The binder covers a patch of a STAS domain-containing protein from Micromonosporaceae where several loops run alongside parts of strands and helices. Arginines are scattered across this surface, among polar side chains and a few hydrophobic ones. The binder is a nanobody of 118 residues that meets the patch with both its CDR loops and its framework. Every structure and every effect on binding here is a computer prediction, not a measurement.

Target sequence: MRSSVLEVSTSPDGSVVIHPHGSVGPDRAVELQQLIVHTVRRVRPLRLIVDLADVHDLDPINLGSVAAACDLGDDHQVAVFLDNPNGSLARRLTAAGVPTQRVRVQ

Starting nanobody: QVQLQESGGGLVQAGGSLRLSCTTSGFTSSILTLSWFRQAPGEEREFVGRINAGSGSTRYADSVKGRFTISRDNAKNTFYLQMNSLKTEDTAVYYCAALSKDDGSSYWGQGTQVTVSS

Backbone model:
Amino acid sequence: MRSSVLEVSTSPDGSVVIHPHGSVGPDRAVELQQLIVHTVRRVRPLRLIVDLADVHDLDPINLGSVAAACDLGDDHQVAVFLDNPNGSLARRLTAAGVPTQRVRVQ
Amino acid sequence: QVQLQESGGGLVQAGGSLRLSCTTSGFTSSILTLSWFRQAPGEEREFVGRINAGSGSTRYADSVKGRFTISRDNAKNTFYLQMNSLKTEDTAVYYCAALSKDDGSSYWGQGTQVTVSS
Repeated sequence: MRSSVLEVSTSPDGSVVIHPHGSVGPDRAVELQQLIVHTVRRVRPLRLIVDLADVHDLDPINLGSVAAACDLGDDHQVAVFLDNPNGSLARRLTAAGVPTQRVRVQ
Repeated sequence: QVQLQESGGGLVQAGGSLRLSCTTSGFTSSILTLSWFRQAPGEEREFVGRINAGSGSTRYADSVKGRFTISRDNAKNTFYLQMNSLKTEDTAVYYCAALSKDDGSSYWGQGTQVTVSS
């Protein structure tokens, strides 16, 4: 709940991992979008992972930003993966047009 | 058994050119992207350029755009980084890295040193 709701890490394998926790509401939408855009457009890692293992729910704005990350990544040749969504989030991401190969169970 | 091997690094005067090679072997699935990164002492590793292995489309960091070019040879197992108009700030260890299409696994070479003298 505190400042670690959107945790970010980098790994030696060339990944940037955004790791949200809990129910991510619209109060985090600007922060999440800015993180995604900065990573994809400026850092340009081998891949960006949005790890959803600890996410109970995403409001529609944040869901939209996460879904749009895949297209933004394609435009900048950064591979974006959405890891470990619960069943509800996986269905919503697929309905938002996220290709199935971008949604992973790790 | 997957391997990436960089070669072609060395000492070159500012304004000069150098071509690095990245030879790939042992991949069982298609490469999605082949990337070049560099790291100067005491600094974070930074993006240099990337090629989409399927389309051939390339992208470059602003600091190298117009000076560096990524290509692959017709053998398909080697990617190149042509570096022209080299500057002393280009001095770094250069790494190639491949992203596997199927599972998103990444593989790194061991790096090759490029030193640009004034």

Residues are numbered sequentially along each chain, without an antibody numbering scheme, and all substitutions are in the binder. At the start, CDR2 lies by the target's Arg44 and Gln77, CDR3 reaches the target's Asp13, Leu46 and Arg47, and aromatic framework residues rest against the same region.

## Variant 1: Ser35Val

Ser35Val, in CDR1, is predicted to bind far more weakly than the starting design. The serine only grazes the target's Leu46, yet with valine the nanobody cannot be placed reliably on the target. A branched, nonpolar side chain may fit badly here, though so faint a contact does not explain the loss. The serine stays.

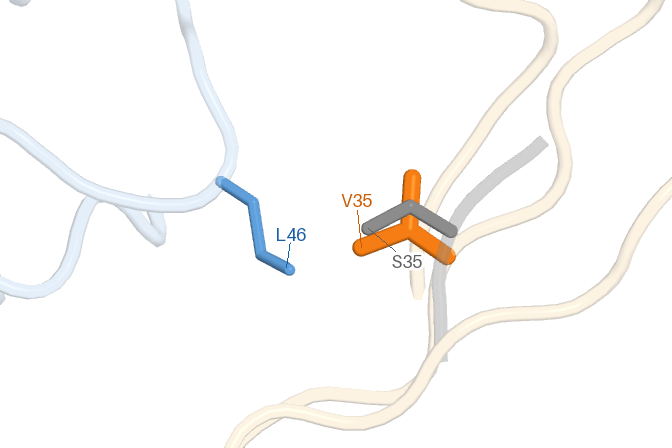
Ser35Val beside the target's Leu46, with the old side chain in gray, the new one in orange and the target in blue. In every panel, a dashed line is a polar contact in that particular model; only those that persist from model to model count as bonds in the text.

## Variant 2: Arg59Asp

Arg59Asp, in CDR2, scores far above the starting design. The arginine hydrogen-bonds to the backbone of the target's Asp75 and leans on its Gln77, while the aspartate forms a salt bridge with the target's Arg44. Reversing the charge near an arginine probably accounts for the gain.

Nearby, the binder's Thr33 and Asn52 pick up contacts with the target's Gln77. The target's Arg44 loses its hydrogen bond to the binder's Tyr60 backbone and now lies close to the binder's like-charged Arg50. Asp59 is carried forward.

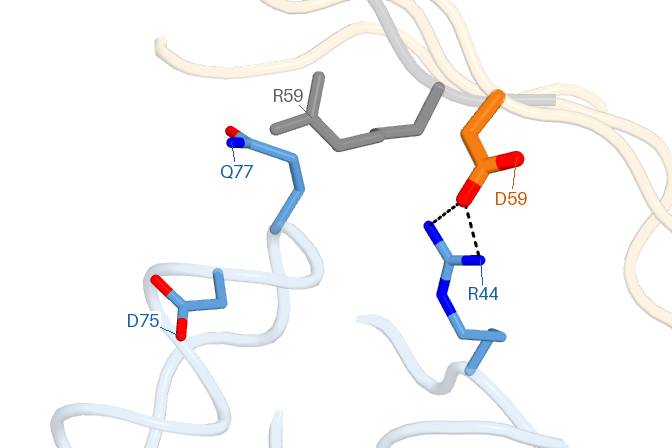
Arg59Asp with the target's Arg44, Asp75 and Gln77.

## Variant 3: Leu32Lys/Gly104Glu

Leu32Lys/Gly104Glu is a better predicted binder than the best design so far. In CDR3, Glu104 keeps the glycine's backbone hydrogen bond to the target's Arg47, and its side chain adds packing against the target's Ala79 and Phe81 and a salt bridge to its Arg102. In CDR1, Leu32 has no lasting contact, and the lysine puts a positive charge near that same arginine.

The glutamate looks the likelier contributor, but the substitutions are not tested apart. Both are kept.

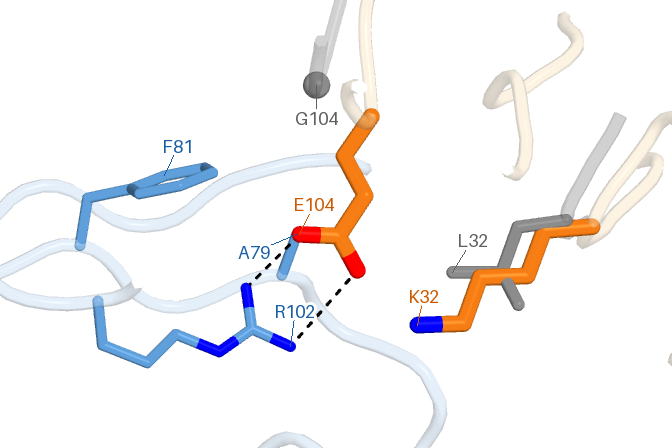
Leu32Lys/Gly104Glu with the target's Ala79, Phe81 and Arg102.

## Variant 4: Asp59Phe

Asp59Phe is predicted to diminish binding sharply. The ring lies against the target's Arg44 and Gln77, but the salt bridge to Arg44 is gone, and the binder's Arg50 lets go of the backbone of the target's His76. Added bulk seems a poor exchange for a complementary charge, and Asp59 remains.

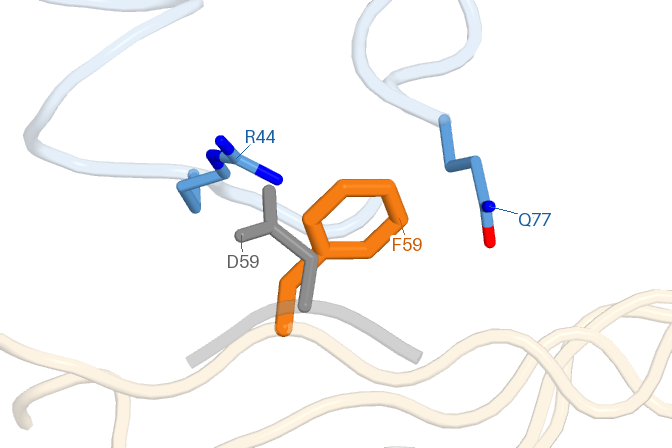
Asp59Phe with the target's Arg44 and Gln77.

## Variant 5: Arg50Ser

With Arg50Ser, in CDR2, the nanobody scores below the best design so far. The arginine hydrogen-bonds to the target's backbone at Arg44, Pro45, His76 and Gln77, whereas serine bonds only to Arg44. The binder's Thr33 gains a hydrogen bond to the target's Gln77, and the binder's Ser106 loses its bond to the target's Asp13.

Arginine's reach across separate stretches of backbone appears to outweigh any repulsion from the target's Arg44. It is retained.

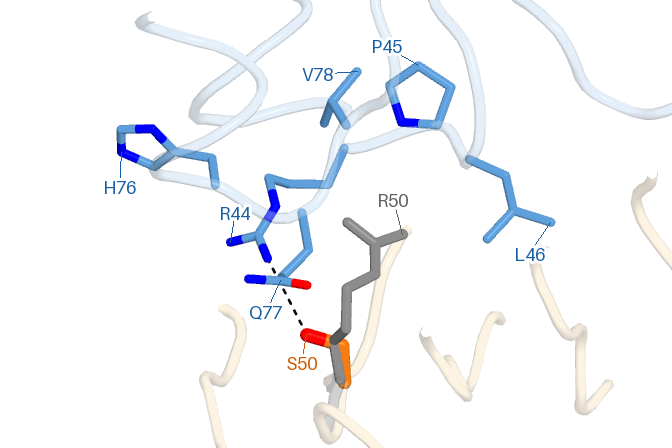
Arg50Ser with the target's Arg44 to Leu46 and His76 to Val78.

## Variant 6: Arg50Tyr/Asn52Tyr

Arg50Tyr/Asn52Tyr is a much poorer predicted binder and is dropped. It replaces both the arginine that grips the target's backbone and the asparagine that touches and hydrogen-bonds to the target's Gln77. No trustworthy arrangement of the complex emerges. The rings may crowd this polar part of CDR2, but neither can be blamed individually.

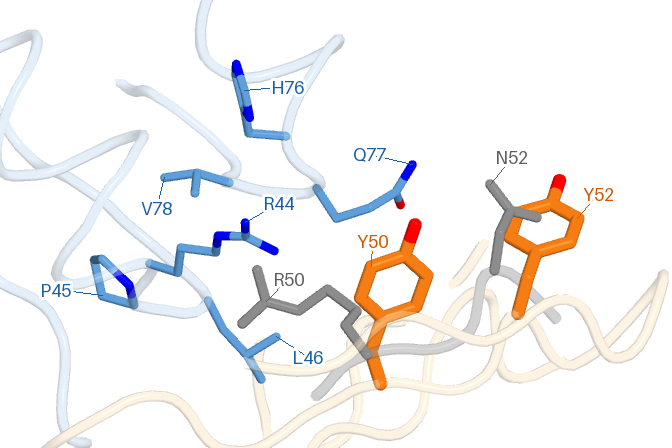
Arg50Tyr/Asn52Tyr with target residues including Arg44, Pro45, His76 and Gln77.

## Variant 7: Asp59Glu/Ser106Val

Asp59Glu/Ser106Val is predicted to bind more weakly than the best design so far. The longer acid still pairs with the target's Arg44. In CDR3, valine touches the target's Asp13, Leu46 and Arg47 but lacks the serine's hydrogen bond to the Asp13 backbone, and the binder's Trp108 trades packing on the target's Leu46 for its Asp13.

The cost could lie in the missing hydroxyl, the longer acid or both. Neither substitution is kept.

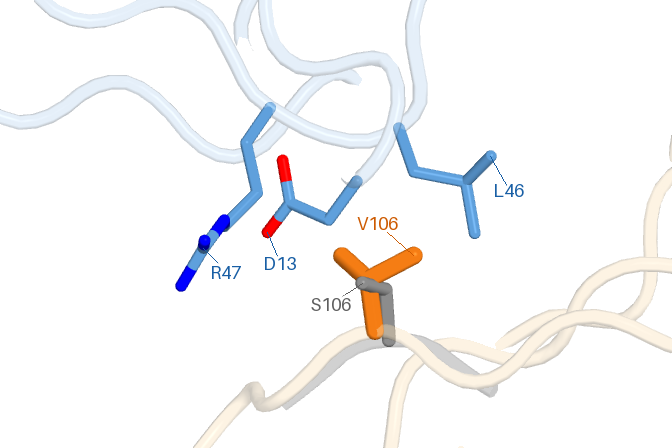
Ser106Val with the target's Asp13, Leu46 and Arg47.

## Variant 8: Glu104Leu

Glu104Leu makes a poorer predicted binder. Leucine preserves the packing against the target's Ala79 and Phe81, but loses the salt bridge to its Arg102 and the backbone hydrogen bond to its Arg47. Although the binder's Lys32 no longer sits near the target's Arg102, hydrophobic contact apparently cannot replace those polar links. The glutamate stays.

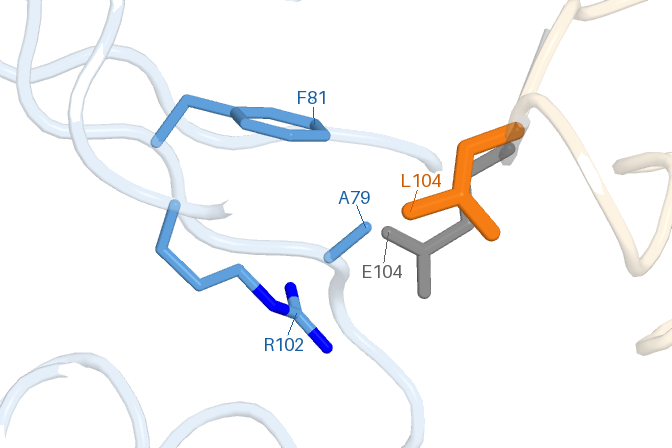
Glu104Leu with the target's Ala79, Phe81 and Arg102.

## Variant 9: Glu104Pro/Ser105Ala

Glu104Pro/Ser105Ala scores below the best design so far and is set aside. Proline holds on to the backbone hydrogen bond with the target's Arg47 and the contact with its Phe81, while giving up its Ala79 and Arg102. Binder position 105 merely brushes the target's Arg47 as either serine or alanine.

Losing the acid is a plausible cause, in line with the leucine result, though a stiffer loop or the alanine may also matter.

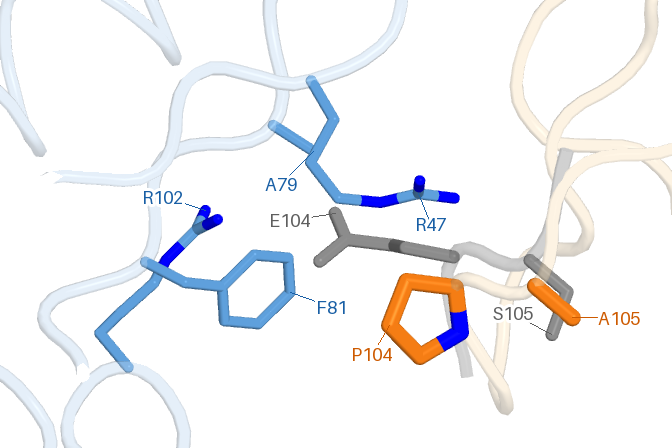
Glu104Pro/Ser105Ala with the target's Arg47, Ala79, Phe81 and Arg102.

## Variant 10: Ser35Ile/Glu104Gln

Ser35Ile/Glu104Gln is predicted to diminish binding greatly, and neither substitution is adopted. The modelled complex is too uncertain to show new contacts. Glutamine removes the charge that pairs with the target's Arg102, and isoleucine puts a branched side chain where serine skims the target's Leu46. The resemblance to Ser35Val casts suspicion on the isoleucine without isolating it.

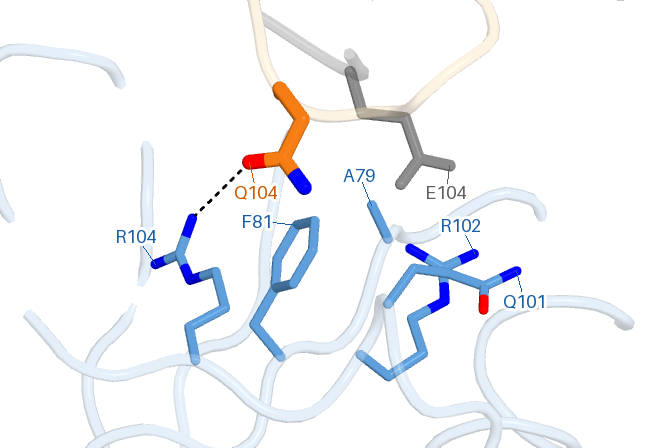
Glu104Gln with the target's Ala79, Phe81, Gln101, Arg102 and Arg104.

## Variant 11: Ser100Gly

Ser100Gly, in CDR3, is predicted to boost binding and is carried forward. Neither serine nor glycine makes a steady contact here, but the neighboring residues rearrange. The binder's Asp103 gains a backbone hydrogen bond to the target's Arg47 and settles against its Ala79 and Phe81. The binder's Glu104 releases the target's Ala79 and Arg102, and the binder's Leu99 leaves the target's Arg47.

In the resulting model, the binder's Asp103 forms a salt bridge with the target's Arg102, and the binder's Glu104 with the target's Arg104. Glycine permits backbone angles that other residues resist, which may let the loop present both acids well.

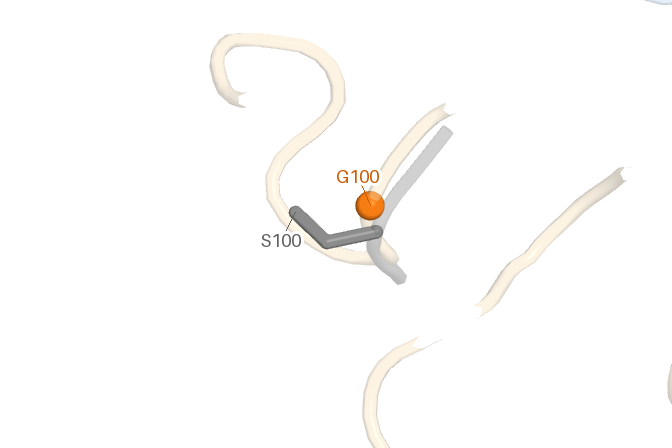
Ser100Gly, with no target residue near enough to be drawn.

## Variant 12: Arg50Ala

Arg50Ala is a poorer predicted binder than the best design so far. Alanine hardly reaches the target's Arg44 and makes none of the arginine's hydrogen bonds to the target's backbone. The binder's Asp103 also loses its bond to the target's Arg47.

As with serine here, the binder's Thr33 gains a hydrogen bond to the target's Gln77, which seems insufficient compensation. Arg50 is kept.

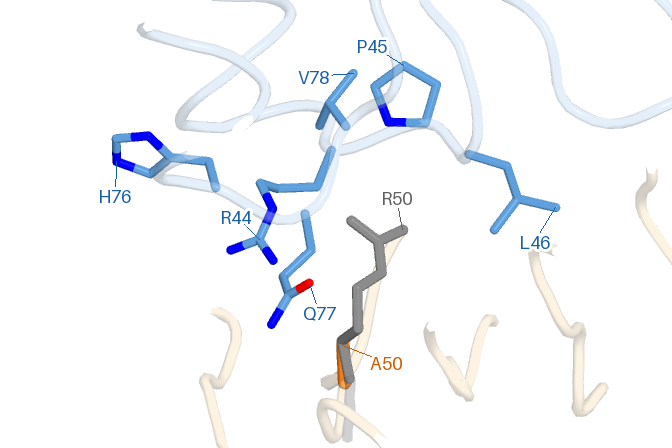
Arg50Ala with the target's Arg44 to Leu46 and His76 to Val78.

## Variant 13: Ala97Trp

Ala97Trp, at the base of CDR3, scores far below the best design so far. Both side chains touch the target's Leu46, but with tryptophan present the binder's Leu99 loses that leucine. The binder's Trp108 also loses its hydrogen bond to the target's Asp13 backbone and its contact with the adjacent Gly14. The large ring probably pushes its neighbors out of place, and the alanine stays.

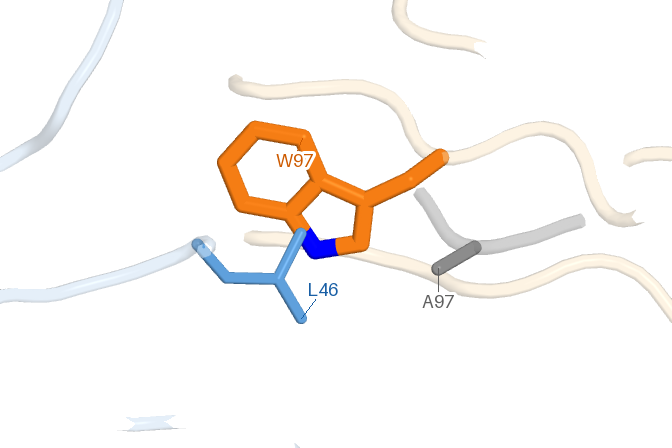
Ala97Trp beside the target's Leu46.

## Variant 14: Leu99Trp

With Leu99Trp, the nanobody is predicted to bind much more weakly. This CDR3 leucine rests on the target's Leu46, whereas tryptophan lies against the target's Ala79. The binder's Asp103 loses both that alanine and its hydrogen bond to the target's Arg47, and the binder's Arg50 no longer bonds to the target's Pro45. The ring appears to compete for the space Asp103 uses. Leu99 remains.

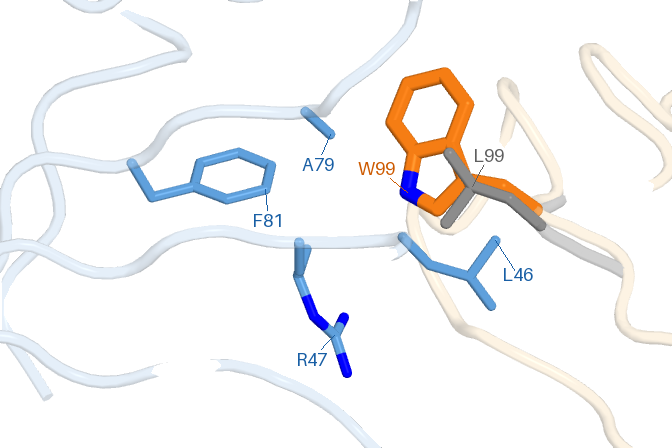
Leu99Trp with the target's Leu46, Arg47, Ala79 and Phe81.

## Variant 15: Ala97Asp

Ala97Asp is a far poorer predicted binder and is discarded. Aspartate still touches the target's Leu46, but the binder's Phe37 no longer does, and the binder's Asn52 loses hold of the target's Gln77. Aspartate is fairly small, so the likely trouble is a charge shut away from water beside a hydrophobic side chain.

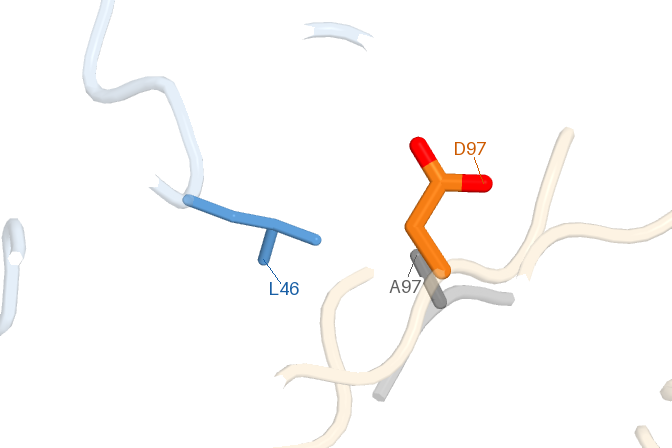
Ala97Asp beside the target's Leu46.

## Variant 16: Ala97Phe

Ala97Phe is predicted to diminish binding severely. Alanine sits against the target's Leu46, while phenylalanine leaves the nanobody without a dependable position on the target. The ring would suit a leucine chemically, which suggests that space is the limit, as with tryptophan. Ala97 is retained.

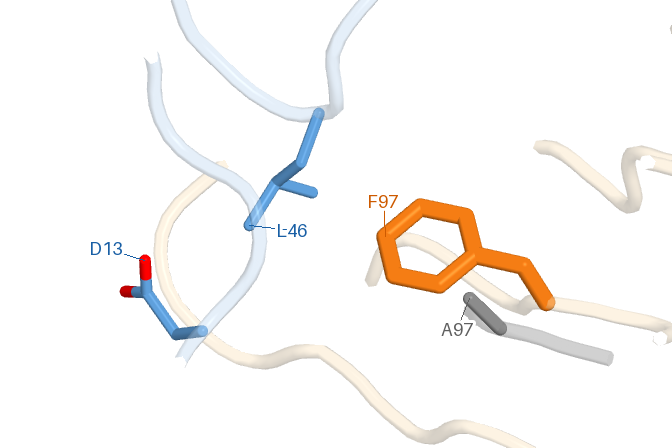
Ala97Phe with the target's Asp13 and Leu46.

## Variant 17: Ala97Tyr/Ser106Asp

Ala97Tyr/Ser106Asp scores far below the best design so far and is not kept. No convincing complex is predicted, so any explanation rests on the old contacts. Tyrosine adds bulk where alanine meets the target's Leu46, and aspartate replaces the serine bonded to the backbone of the target's Asp13. Crowding and repulsion between the acids could each contribute.

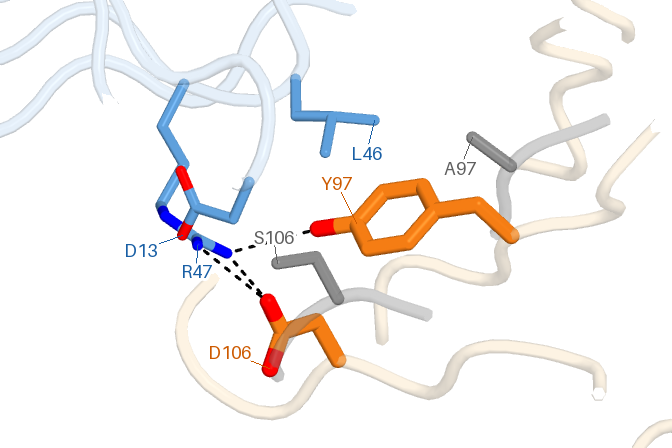
Ala97Tyr/Ser106Asp with the target's Asp13, Leu46 and Arg47.

## Variant 18: Ala97Tyr/Asp103Tyr

Ala97Tyr/Asp103Tyr is predicted to bind far more weakly, and its placement on the target is uncertain. Besides enlarging the residue next to the target's Leu46, it removes the acid that lies on the target's Ala79 and Phe81 and pairs with its Arg102. Other rings at binder position 97 do badly on their own, so this says little about position 103. Both substitutions are dropped.

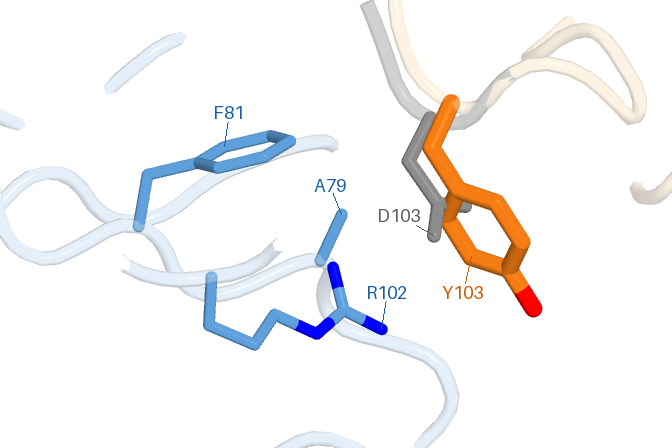
Asp103Tyr, with the variant laid onto the earlier design's pose, beside the target's Ala79, Phe81 and Arg102.

## Variant 19: Ala97Trp/Ala98Trp

Ala97Trp/Ala98Trp is a much poorer predicted binder than the best design so far and is set aside. Trp97 spreads beyond the target's Leu46 to its Pro12, Asp13 and Gly14, while binder position 98 only skims that leucine before and after. Meanwhile the binder's Thr33 and Asn52 stop packing against the target's Gln77, and the binder's Leu99 leaves the target's Leu46. The new contacts seem to come at the expense of the existing fit.

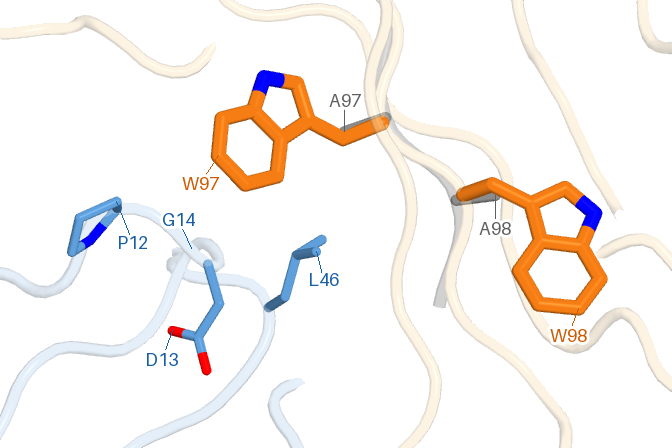
Ala97Trp/Ala98Trp with the target's Pro12, Asp13, Gly14 and Leu46.

## What this target wants from a binder

The best design overall is variant 11, which carries Leu32Lys/Arg59Asp/Ser100Gly/Gly104Glu. It is predicted to bind far more tightly than the starting nanobody, and its interface is modelled with confidence.

Final nanobody: QVQLQESGGGLVQAGGSLRLSCTTSGFTSSIKTLSWFRQAPGEEREFVGRINAGSGSTDYADSVKGRFTISRDNAKNTFYLQMNSLKTEDTAVYYCAALGKDDESSYWGQGTQVTVSS

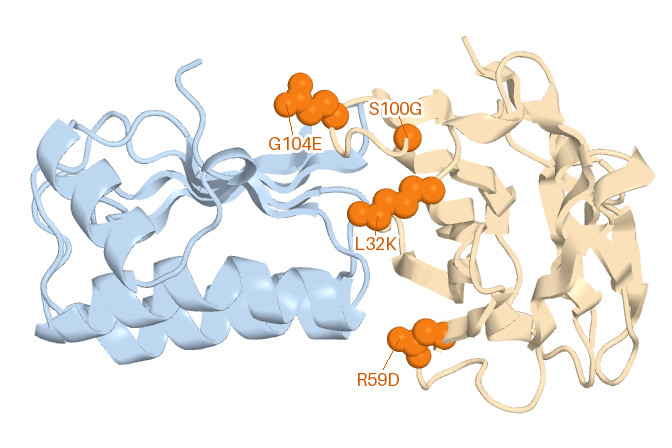
The whole final complex, with the target in pale blue, the binder in pale orange and the side chains that differ from the start as orange spheres.

The predictions favor acids facing the target's arginines: the binder's Asp59, Asp103 and Glu104 pair with the target's Arg44, Arg102 and Arg104, respectively. The CDR3 acids also lie against the target's Phe81 and bond through their backbone to its Arg47, an arrangement that glycine at binder position 100 seems to help. The binder's Lys32 is never tested alone, so its value is unknown.

At binder position 50 the predictions favor arginine, a long hydrogen-bond donor that reaches the target's backbone. Smaller polar residues complete the network, with the binder's Thr33 and Asn52 at the target's Gln77 and the binder's Ser106 at the target's Asp13.

Around the target's Leu46, they favor the hydrophobic set of binder residues Phe37, Ala97, Leu99 and Trp108, with position 97 small and uncharged. The binder changes they argue against are rings or aspartate at 97, tryptophan at 99, branched hydrophobic residues at 35, short side chains at 50, and trading the acid at 59 or 104 for hydrophobic contact.